Researcher: The binder covers a stretch of strands and neighbouring loops on a cupin from Actinomycetes.

The target sequence is: MTDHPAVTQVDALAAELLAEAGTHHSRRASRTLVTGTSQRATLIALSEGAELAEHDSPPAATLFVVTGTVRLHTHDDGAILAAGQLTSVPSERHGLIALTDAAVLLTVALR

The starting design, a three-helix minibinder, is: MSRESFLRNLQELINALEGLGSEEPKKIIKELEILKKNADKYSEEQRDKIYDKMFDKVFKQVF

In silico complex, binder last:
């Protein structure tokens, strides 16, 4: 536990969470970093090949790739994102697959 | 997974749902709390399967 609980070293946590994901049968793990009534930030680690299944979107969300490479896909399209890249999460049905071991930061506006 | 890892990982899934006010997230949180209370009743293989299932349920709500 740090003296400044609002400050997270995301790159170090991503590496730790990827190691943990590798021990899980699903090859996935998550850690919520920010909670509140107006927003949430969750770090998600996916070993290569692991997925978040297709479903309808929550309200506004962004996806930032901390490490590795992922593919964000919809019915008609797909985008490959690498470390350092950010996209809005589509409002239509979408899914995510890790093309390498990857960690992504999902932020969601609540309200 | 071990009992200790199971409790920690299910708590992280609860954390991902906190603040969502609709009925389905609330139901999933209750389910997760019951699973945590019963952690000693499951084998390591059962805990893995439970975590897989609950991860999908949670991330359908938040992603």
């Amino acid at each position: 536990m740090t003296d400044h609980p609002a400050v997270t070293q995301v790159d170090a946590l991503a590496a730790e969470l990827l190691a943990e994901a590798g021990t899980h049968h699903s090859r996935r793990a998550s850690r919520t970093l920010v909670t509140g009534t107006s927003q949430r930030a969750t770090l998600i680690a996916l070993s290569e090949g692991a997925e978040l299944a297709e479903h309808d979107s929550p309200p506004a969300a962004t996806l930032f790739v901390v490490t590795g490479t992922v593919r964000l896909h919809t019915h008609d399209d797909g985008a490959i994102l690498a470390a350092g890249q950010l996209t809005s999460v589509p409002s239509e049905r979408h899914g995510l697959i890790a093309l390498t071991d990857a960690a992504v930061l999902l932020t969601v506006a609540l309200r | 997974m071990s009992r200790e890892s199971f409790l920690r990982n299910l708590q992280e899934l609860i954390n991902a749902l906190e603040g969502l006010g609709s009925e389905e997230p609330k139901k999933i949180i209750k389910e997760l709390e019951i699973l945590k209370k019963n952690a000693d009743k499951y084998s390591e293989e059962q805990r893995d399967k439970i975590y897989d299932k609950m991860f999908d349920k949670v991330f359908k709500q938040v992603f």

Modeller: The structures, and each verdict on binding, are computed rather than measured. Every round makes substitutions in the baseline, the best binder so far.

Researcher: Binder Asn15, in helix 1, grazes target Thr32, Thr35 and Arg40. If the binder carried Asn15Asp, would binding get stronger?

Modeller: No, it is predicted to stay about the same, so the baseline stands. Aspartate grazes the same residues, perhaps too loosely for its charge to matter.

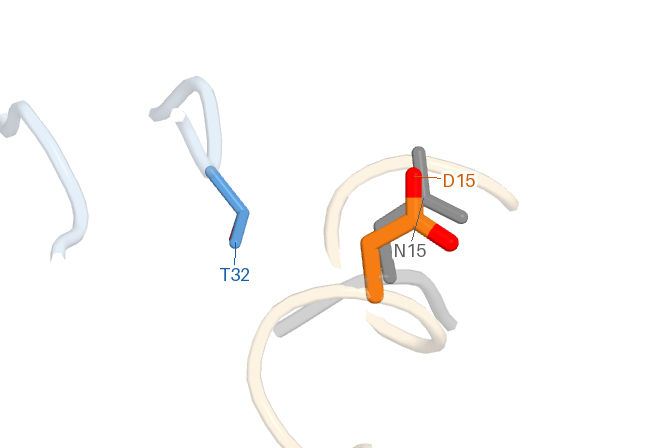
Asn15Asp near target Thr32, with the old side chain gray, the new one orange and the target blue. Here and below, any dashes link polar atoms that lie close in one sampled model; a bond that most other predictions lack is treated as absent in the text.

Researcher: In helix 3, Phe55 rests on target Arg28, Ala29 and Leu52, Asp56 salt-bridges target Arg28, and Phe59 covers target Ser30, Thr42 and Ile44. Is binding better or worse after Phe55Glu, Asp56Met and Phe59Tyr?

Modeller: Worse, by the prediction. No reliable bound arrangement emerges. Losing a ring and a salt bridge could explain that, but no substitution is isolated.

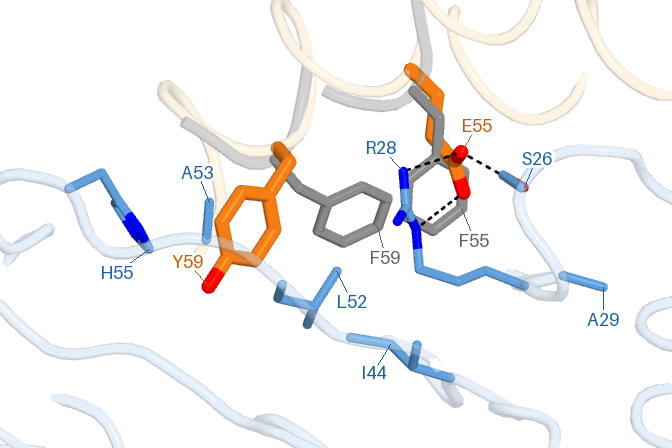
Phe59Tyr and Phe55Glu with target Arg28, Ala29, Ile44 and Leu52.

Researcher: Leu13Asn and Lys60Met change residues that skim target Ser30 and His55, respectively, while Phe55Leu replaces the ring on target Arg28. My colleague thinks this variant binds more poorly. Is that true?

Modeller: Yes, the prediction agrees, and the binder's placement is uncertain. A smaller side chain at 55 or a polar one at 13 might be responsible.

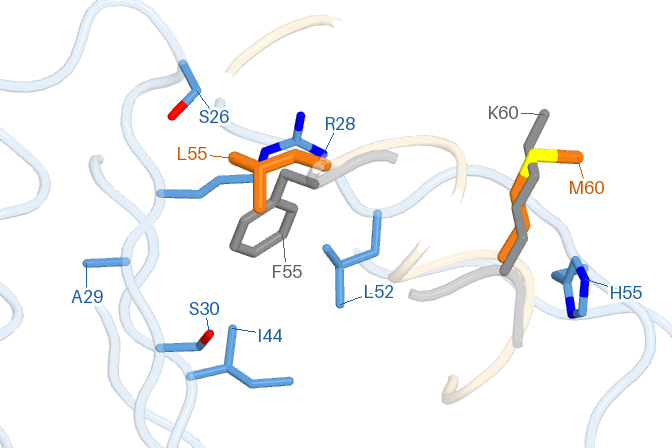
Phe55Leu and Lys60Met with target Arg28, Ala29, Leu52 and His55.

Researcher: Binder Ala16 makes backbone hydrogen bonds to target Thr32 and Arg40, Asp52 bonds to target Ser26, and Phe59 covers target Ile44. With Ala16Asn, Asp52Thr and Phe59His, which way would binding move?

Modeller: Downward, the prediction says, with no dependable structure to inspect. Crowding at 16, lost bonds at 52 and a more polar ring at 59 are all possible causes.

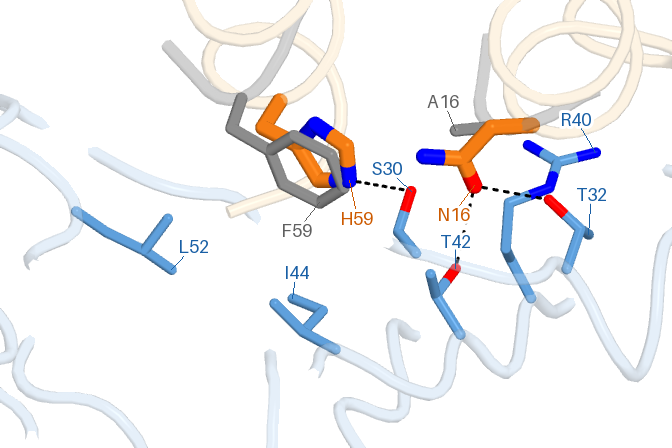
Phe59His and Ala16Asn with target Ser30, Thr32, Arg40 and Ile44.

Researcher: Binder Asn9 hydrogen-bonds to target Glu20 and His24. Leu20, in the loop after helix 1, touches target Leu110, and Glu33, in helix 2, has no lasting contact. Does binding get worse or better with Asn9Val, Leu20Phe and Glu33Lys?

Modeller: Better, as modelled, and all three enter the baseline. Phe20 reaches target Val108 as well as Leu110. Val9 gives up the hydrogen bonds, and binder Arg8 now sits near the like-charged target Arg31. Broader nonpolar packing may outweigh those costs, though the credit cannot be divided.

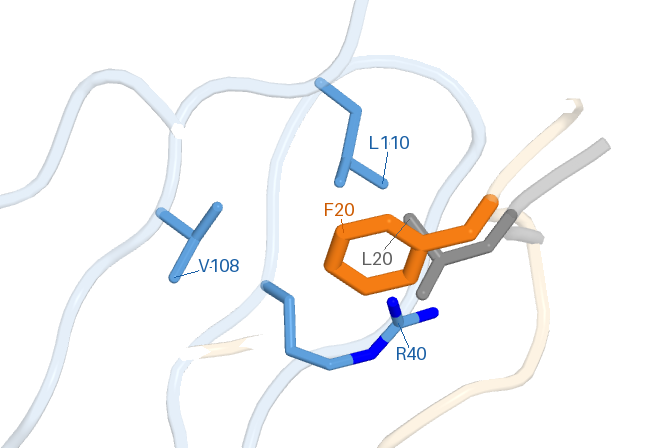
Leu20Phe with target Arg40, Val108 and Leu110.

Researcher: The binder's terminal Phe63 nestles among target Leu52, Val89, His94, Gly95, Leu96 and Leu106, while Asp56 pairs with target Arg28. Would Asp56Asn and Phe63Leu strengthen binding?

Modeller: No, it is predicted to weaken greatly. The salt bridge becomes a hydrogen bond, and the leucine lies against only target Leu52, His55 and Leu106. Weaker charge attraction and an underfilled pocket may both contribute.

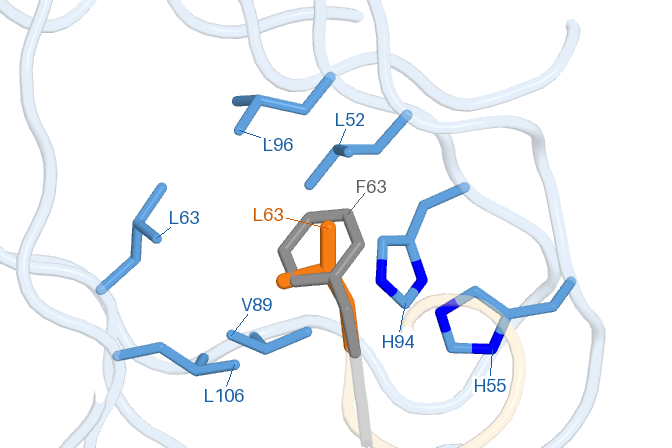
Phe63Leu with target Leu52, Val89, His94, Leu96 and Leu106.

Researcher: Binder Met1 has no stable contact, Glu18 makes a backbone bond to target Arg40, and Phe20 covers target Val108 and Leu110. Better or worse after Met1Tyr, Glu18Arg and Phe20His?

Modeller: Far worse, as computed. Tyr1 meets target His24 and Arg18 keeps the backbone bond, but His20 trades nonpolar packing for a hydrogen bond to target Arg40. Binder Asn15 and Asp52 lose hydrogen bonds, although Asp52 gains a salt bridge to target Arg28. Uncovering the nonpolar patch is one plausible cost.

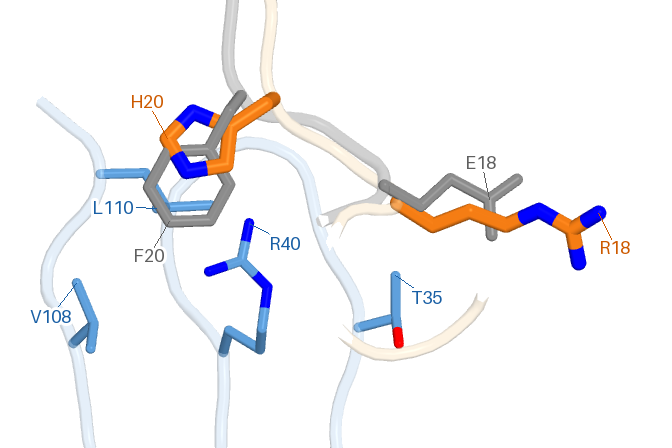
Phe20His and Glu18Arg with target Thr35, Arg40, Val108 and Leu110.

Researcher: Binder Glu18 bonds to target Arg40, and Asp52 to target His25, Ser26 and Arg28. My colleague expects poorer binding from Glu18Lys with Asp52Glu. Do you agree?

Modeller: No, predicted binding is comparable, and the baseline stays. Both positions keep their backbone bonds. Glu52 loses the bonds to target His25 and Ser26, and binder Asn15 its bond to target Arg40, suggesting these are dispensable here.

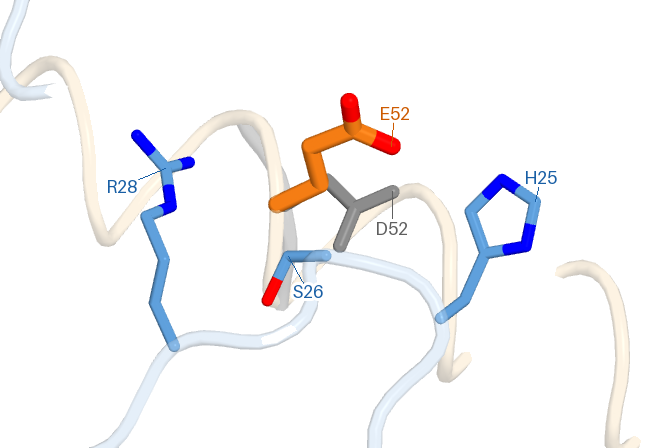
Asp52Glu with target His25, Ser26 and Arg28.

Researcher: Binder Asn15 has a backbone bond to target Arg40, and Phe63 occupies its pocket. If the baseline acquires Asn15Ser and Phe63Val, where does binding go?

Modeller: Sharply downward, in the prediction. Serine keeps the bond, but valine misses target Leu52, Val89, Gly95 and Leu96, probably being too short. Binder Lys60 also loses a backbone bond to target His55, while Glu12 gains contacts with target Ser30 and Thr32.

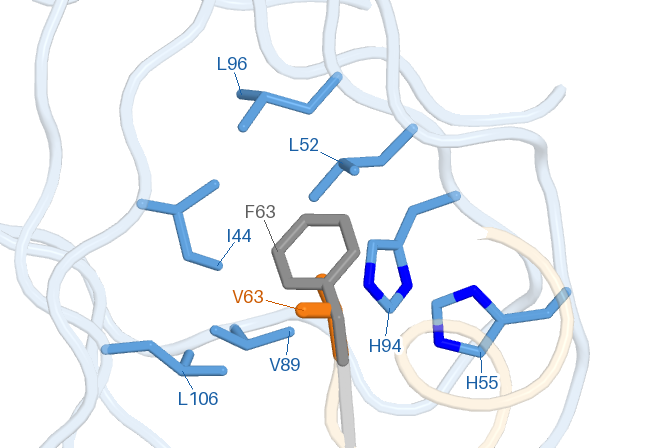
Phe63Val with target Leu52, His55, Val89, His94 and Leu106.

Researcher: From those same contacts, does binding get worse or better with Asn15Ser and Phe63Leu?

Modeller: Worse is the prediction. Serine again keeps its bond, and Lys60 again loses its own. Leucine reaches target Leu52, unlike valine, which may explain the milder drop, but still misses target Val89 and Leu96.

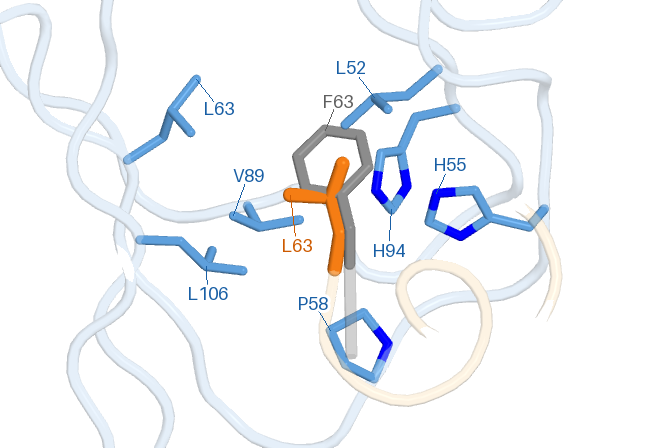
Phe63Leu with target Leu52, His55, Val89 and Leu106.

Researcher: Binder Asp52 holds the target's Ser26 loop, Phe55 lies on target Arg28, and Phe63 fills the pocket. Would Asp52Glu, Phe55Val and Phe63Tyr make binding stronger?

Modeller: No, it is expected to weaken greatly, and the complex cannot be placed reliably. Since Asp52Glu is tolerated in an earlier round, I suspect the lost ring at 55, a hydroxyl in the largely nonpolar pocket, or both.

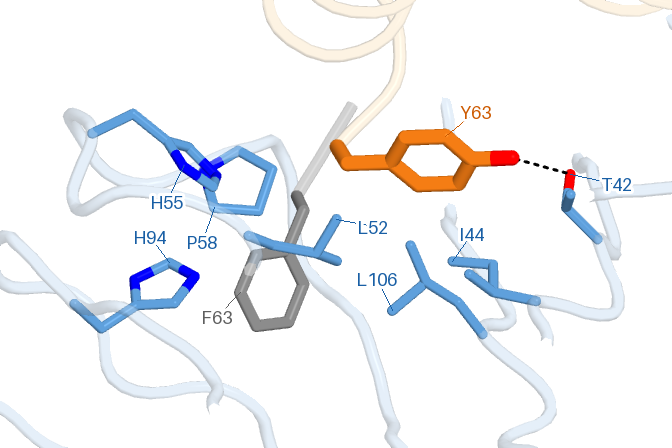
Phe63Tyr with target Leu52, His55, His94 and Leu106.

Researcher: Binder Leu17 brushes target Arg40, while Ile34 and Lys36, in helix 2, have no regular target partner. Better or worse after Leu17Ala, Ile34Glu and Lys36Met?

Modeller: Neither, predicted binding is similar, so none is kept. The new residues make no persistent target contact, and little seems to be lost.

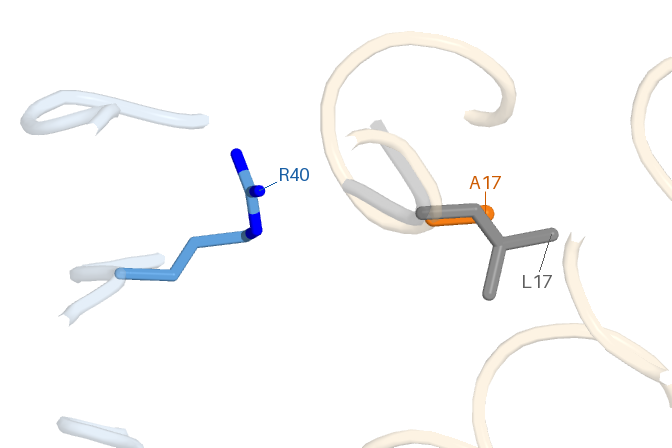
Leu17Ala beside target Arg40.

Researcher: Gly21, in the binder's first loop, has no lasting target contact. Is my colleague justified in thinking Gly21Pro binds more poorly?

Modeller: No, it is predicted to bind more strongly, and it becomes the baseline. Proline only grazes target Leu110. Its ring restricts the backbone, so it may steady the loop carrying Phe20.

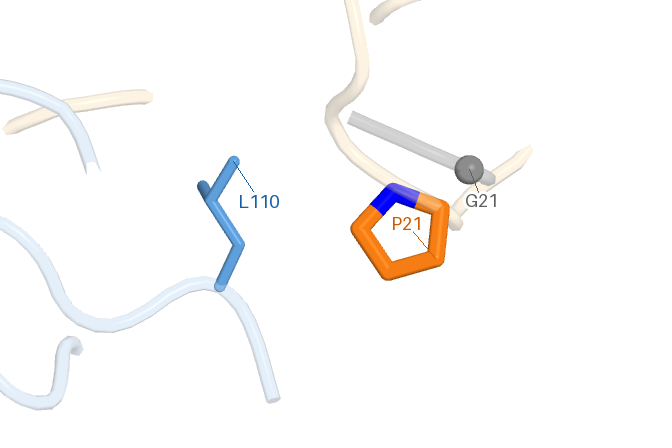
Gly21Pro beside target Leu110.

Researcher: Binder Glu18 bonds to target Arg40, Gly19 skims that arginine, and Phe59 covers target Ser30, Thr42 and Ile44. Which way would Glu18Trp, Gly19Gln and Phe59Asn move binding?

Modeller: Steeply downward, as modelled. Trp18 keeps the backbone bond and Gln19 meets target Thr37, but Asn59 merely brushes target Ile44 and His55. Binder Glu12 exchanges its salt bridge with target Arg31 for other contacts, and Asn15 loses its bond. The missing aromatic packing probably contributes.

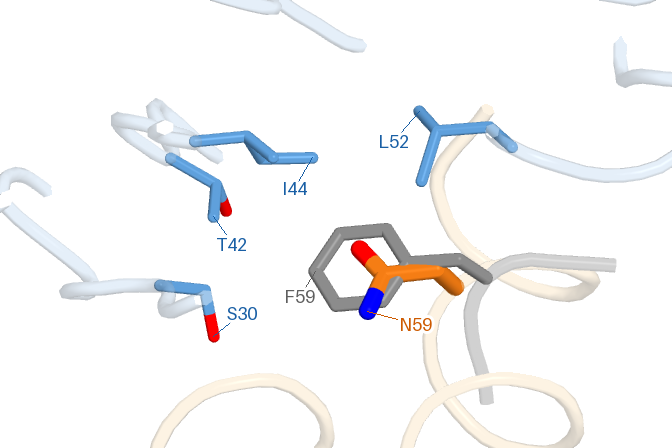
Phe59Asn with target Ser30, Thr42, Ile44 and Leu52.

Researcher: Binder Leu17 lightly touches target Arg40, while Lys37 and Lys53 have no stable target contact. Does binding get worse or better with Leu17Ala, Lys37Glu and Lys53Ile?

Modeller: Worse, by the prediction. None of the replacements engages the target, and binder Glu12 loses its bond to the backbone of target Thr32. The contacts offer little explanation beyond that.

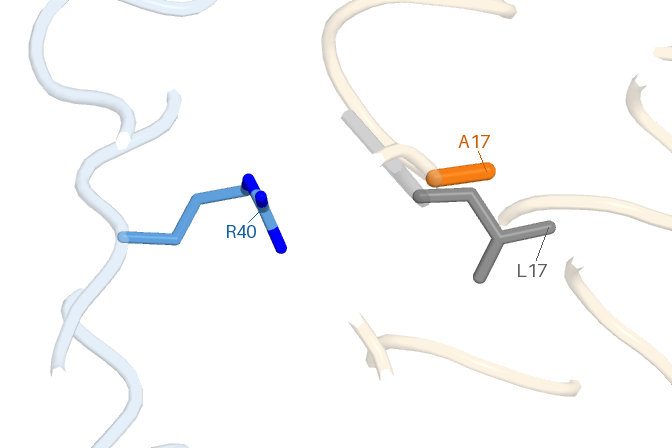
Leu17Ala near target Arg40.

Researcher: Binder Phe20 now lies against target Arg40, Val108 and Leu110, with Leu17 and Pro21 at the patch's edges. Would Leu17Ala, Phe20Leu and Pro21Gly strengthen binding?

Modeller: No, computed binding weakens instead. Leu20 just skims target Leu110, and the other two lose contact. This fits the idea that a large ring on a stiffened loop suits the patch.

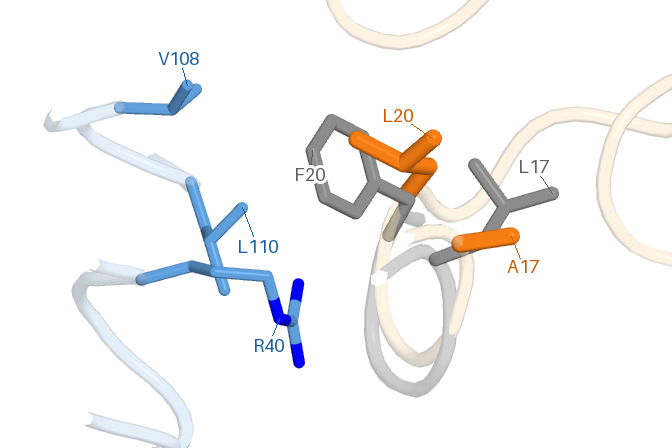
Phe20Leu and Leu17Ala with target Arg40, Val108 and Leu110.

Researcher: Binder Asn15 and Leu17 adjoin target Arg40, and Phe55 covers target Arg28, Ala29, Ser30 and Leu52. Better or worse after Asn15Asp, Leu17Asp and Phe55Glu?

Modeller: Much worse, as predicted, even though Glu55 salt-bridges target Arg28 and bonds to target Ser26. Asp15 loses the backbone bond, and binder Asp48 and Asp52 lose contacts with the target's His25 loop. New polar bonds apparently cannot repay these losses and the missing ring.

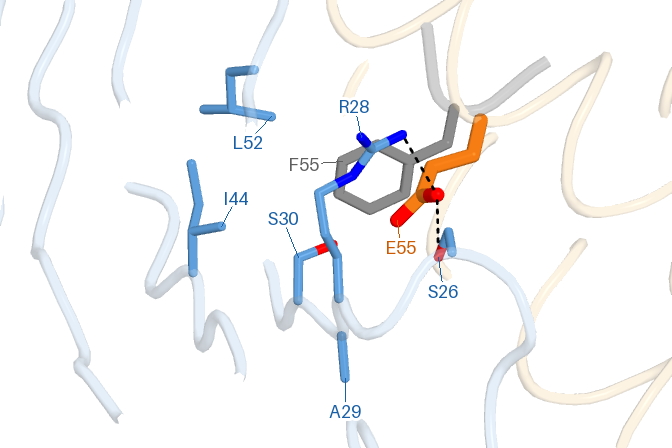
Phe55Glu with target Ser26, Arg28, Ala29, Ser30 and Leu52.

Researcher: Binder Ile14, in helix 1, and Ile29, in helix 2, make no sustained target contact. My colleague thinks Ile14Val with Ile29Val binds more poorly. Your opinion?

Modeller: It is predicted to bind more strongly, and both join the baseline. Neither valine engages the target, so the contacts do not explain it. The helices might settle together differently.

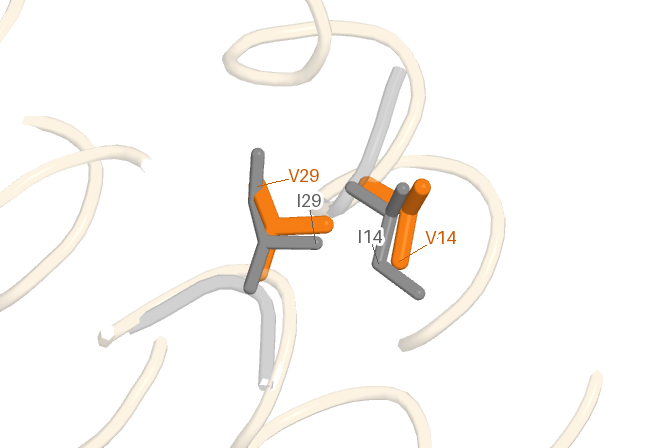
Ile14Val and Ile29Val, with no target residue near enough to draw.

Researcher: Binder Asp52 bonds to target His25, Ser26 and Arg28, and Phe59 rests on target Ser30, Thr42 and Ile44. With Asp52Glu and Phe59Tyr, which direction would binding move?

Modeller: Downward, in the prediction. Tyrosine keeps the packing and adds a hydrogen bond to target Ser30, while Glu52 only leans on target Ser26. Burying a hydroxyl may cost more than its bond returns, though the bonds lost at 52 could also matter.

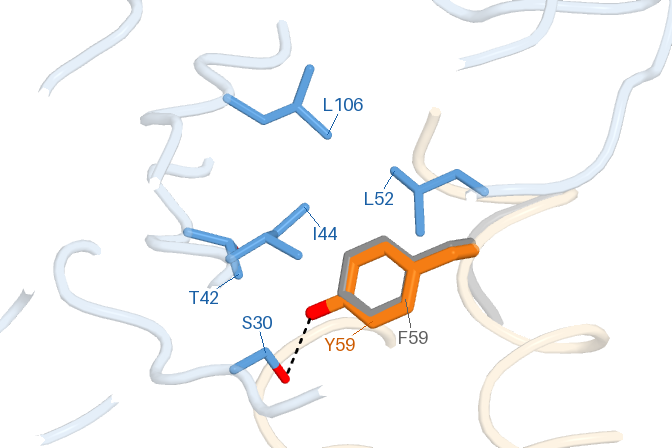
Phe59Tyr with target Ser30, Thr42 and Ile44.

Researcher: Which design comes out best overall?

Modeller: The one carrying Asn9Val, Ile14Val, Leu20Phe, Gly21Pro, Ile29Val and Glu33Lys. It is predicted to bind far better than the start, with a confidently modelled interface.

Its sequence is: MSRESFLRVLQELVNALEGFPSEEPKKIVKELKILKKNADKYSEEQRDKIYDKMFDKVFKQVF

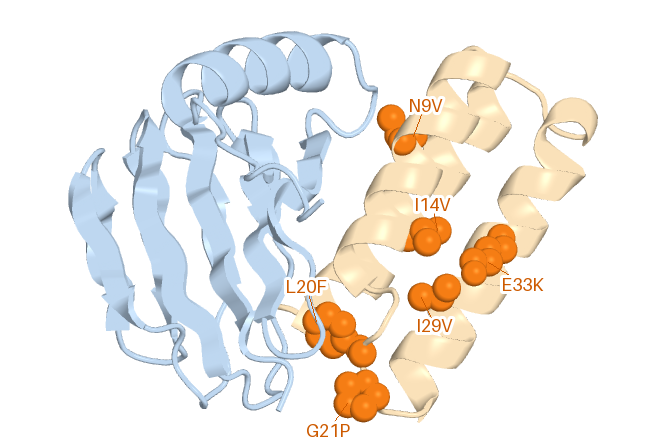
The final complex, with the target pale blue, the binder pale orange and the side chains that differ from the start as orange spheres.

Researcher: So what does this target want from a binder?

Modeller: The predictions favor phenylalanine at four binder positions: 55 over target Arg28 to Ser30, 59 on target Thr42 and Ile44, 63 in the pocket lined by target Leu52, Val89, Leu96 and Leu106, and 20 on target Val108 and Leu110, with proline following it at 21.

Around those rings, the favored design keeps salt bridges from Glu12 to target Arg31 and from Asp56 to target Arg28, plus backbone bonds to target Thr32 and Arg40. Binder positions 15, 18 and 52 tolerate some change, and small substitutions away from the interface can help.

Avoid making the four rings smaller, more polar or charged. Every variant that replaces one is predicted to bind worse, even when it gains a hydrogen bond or salt bridge, although each carries other substitutions too.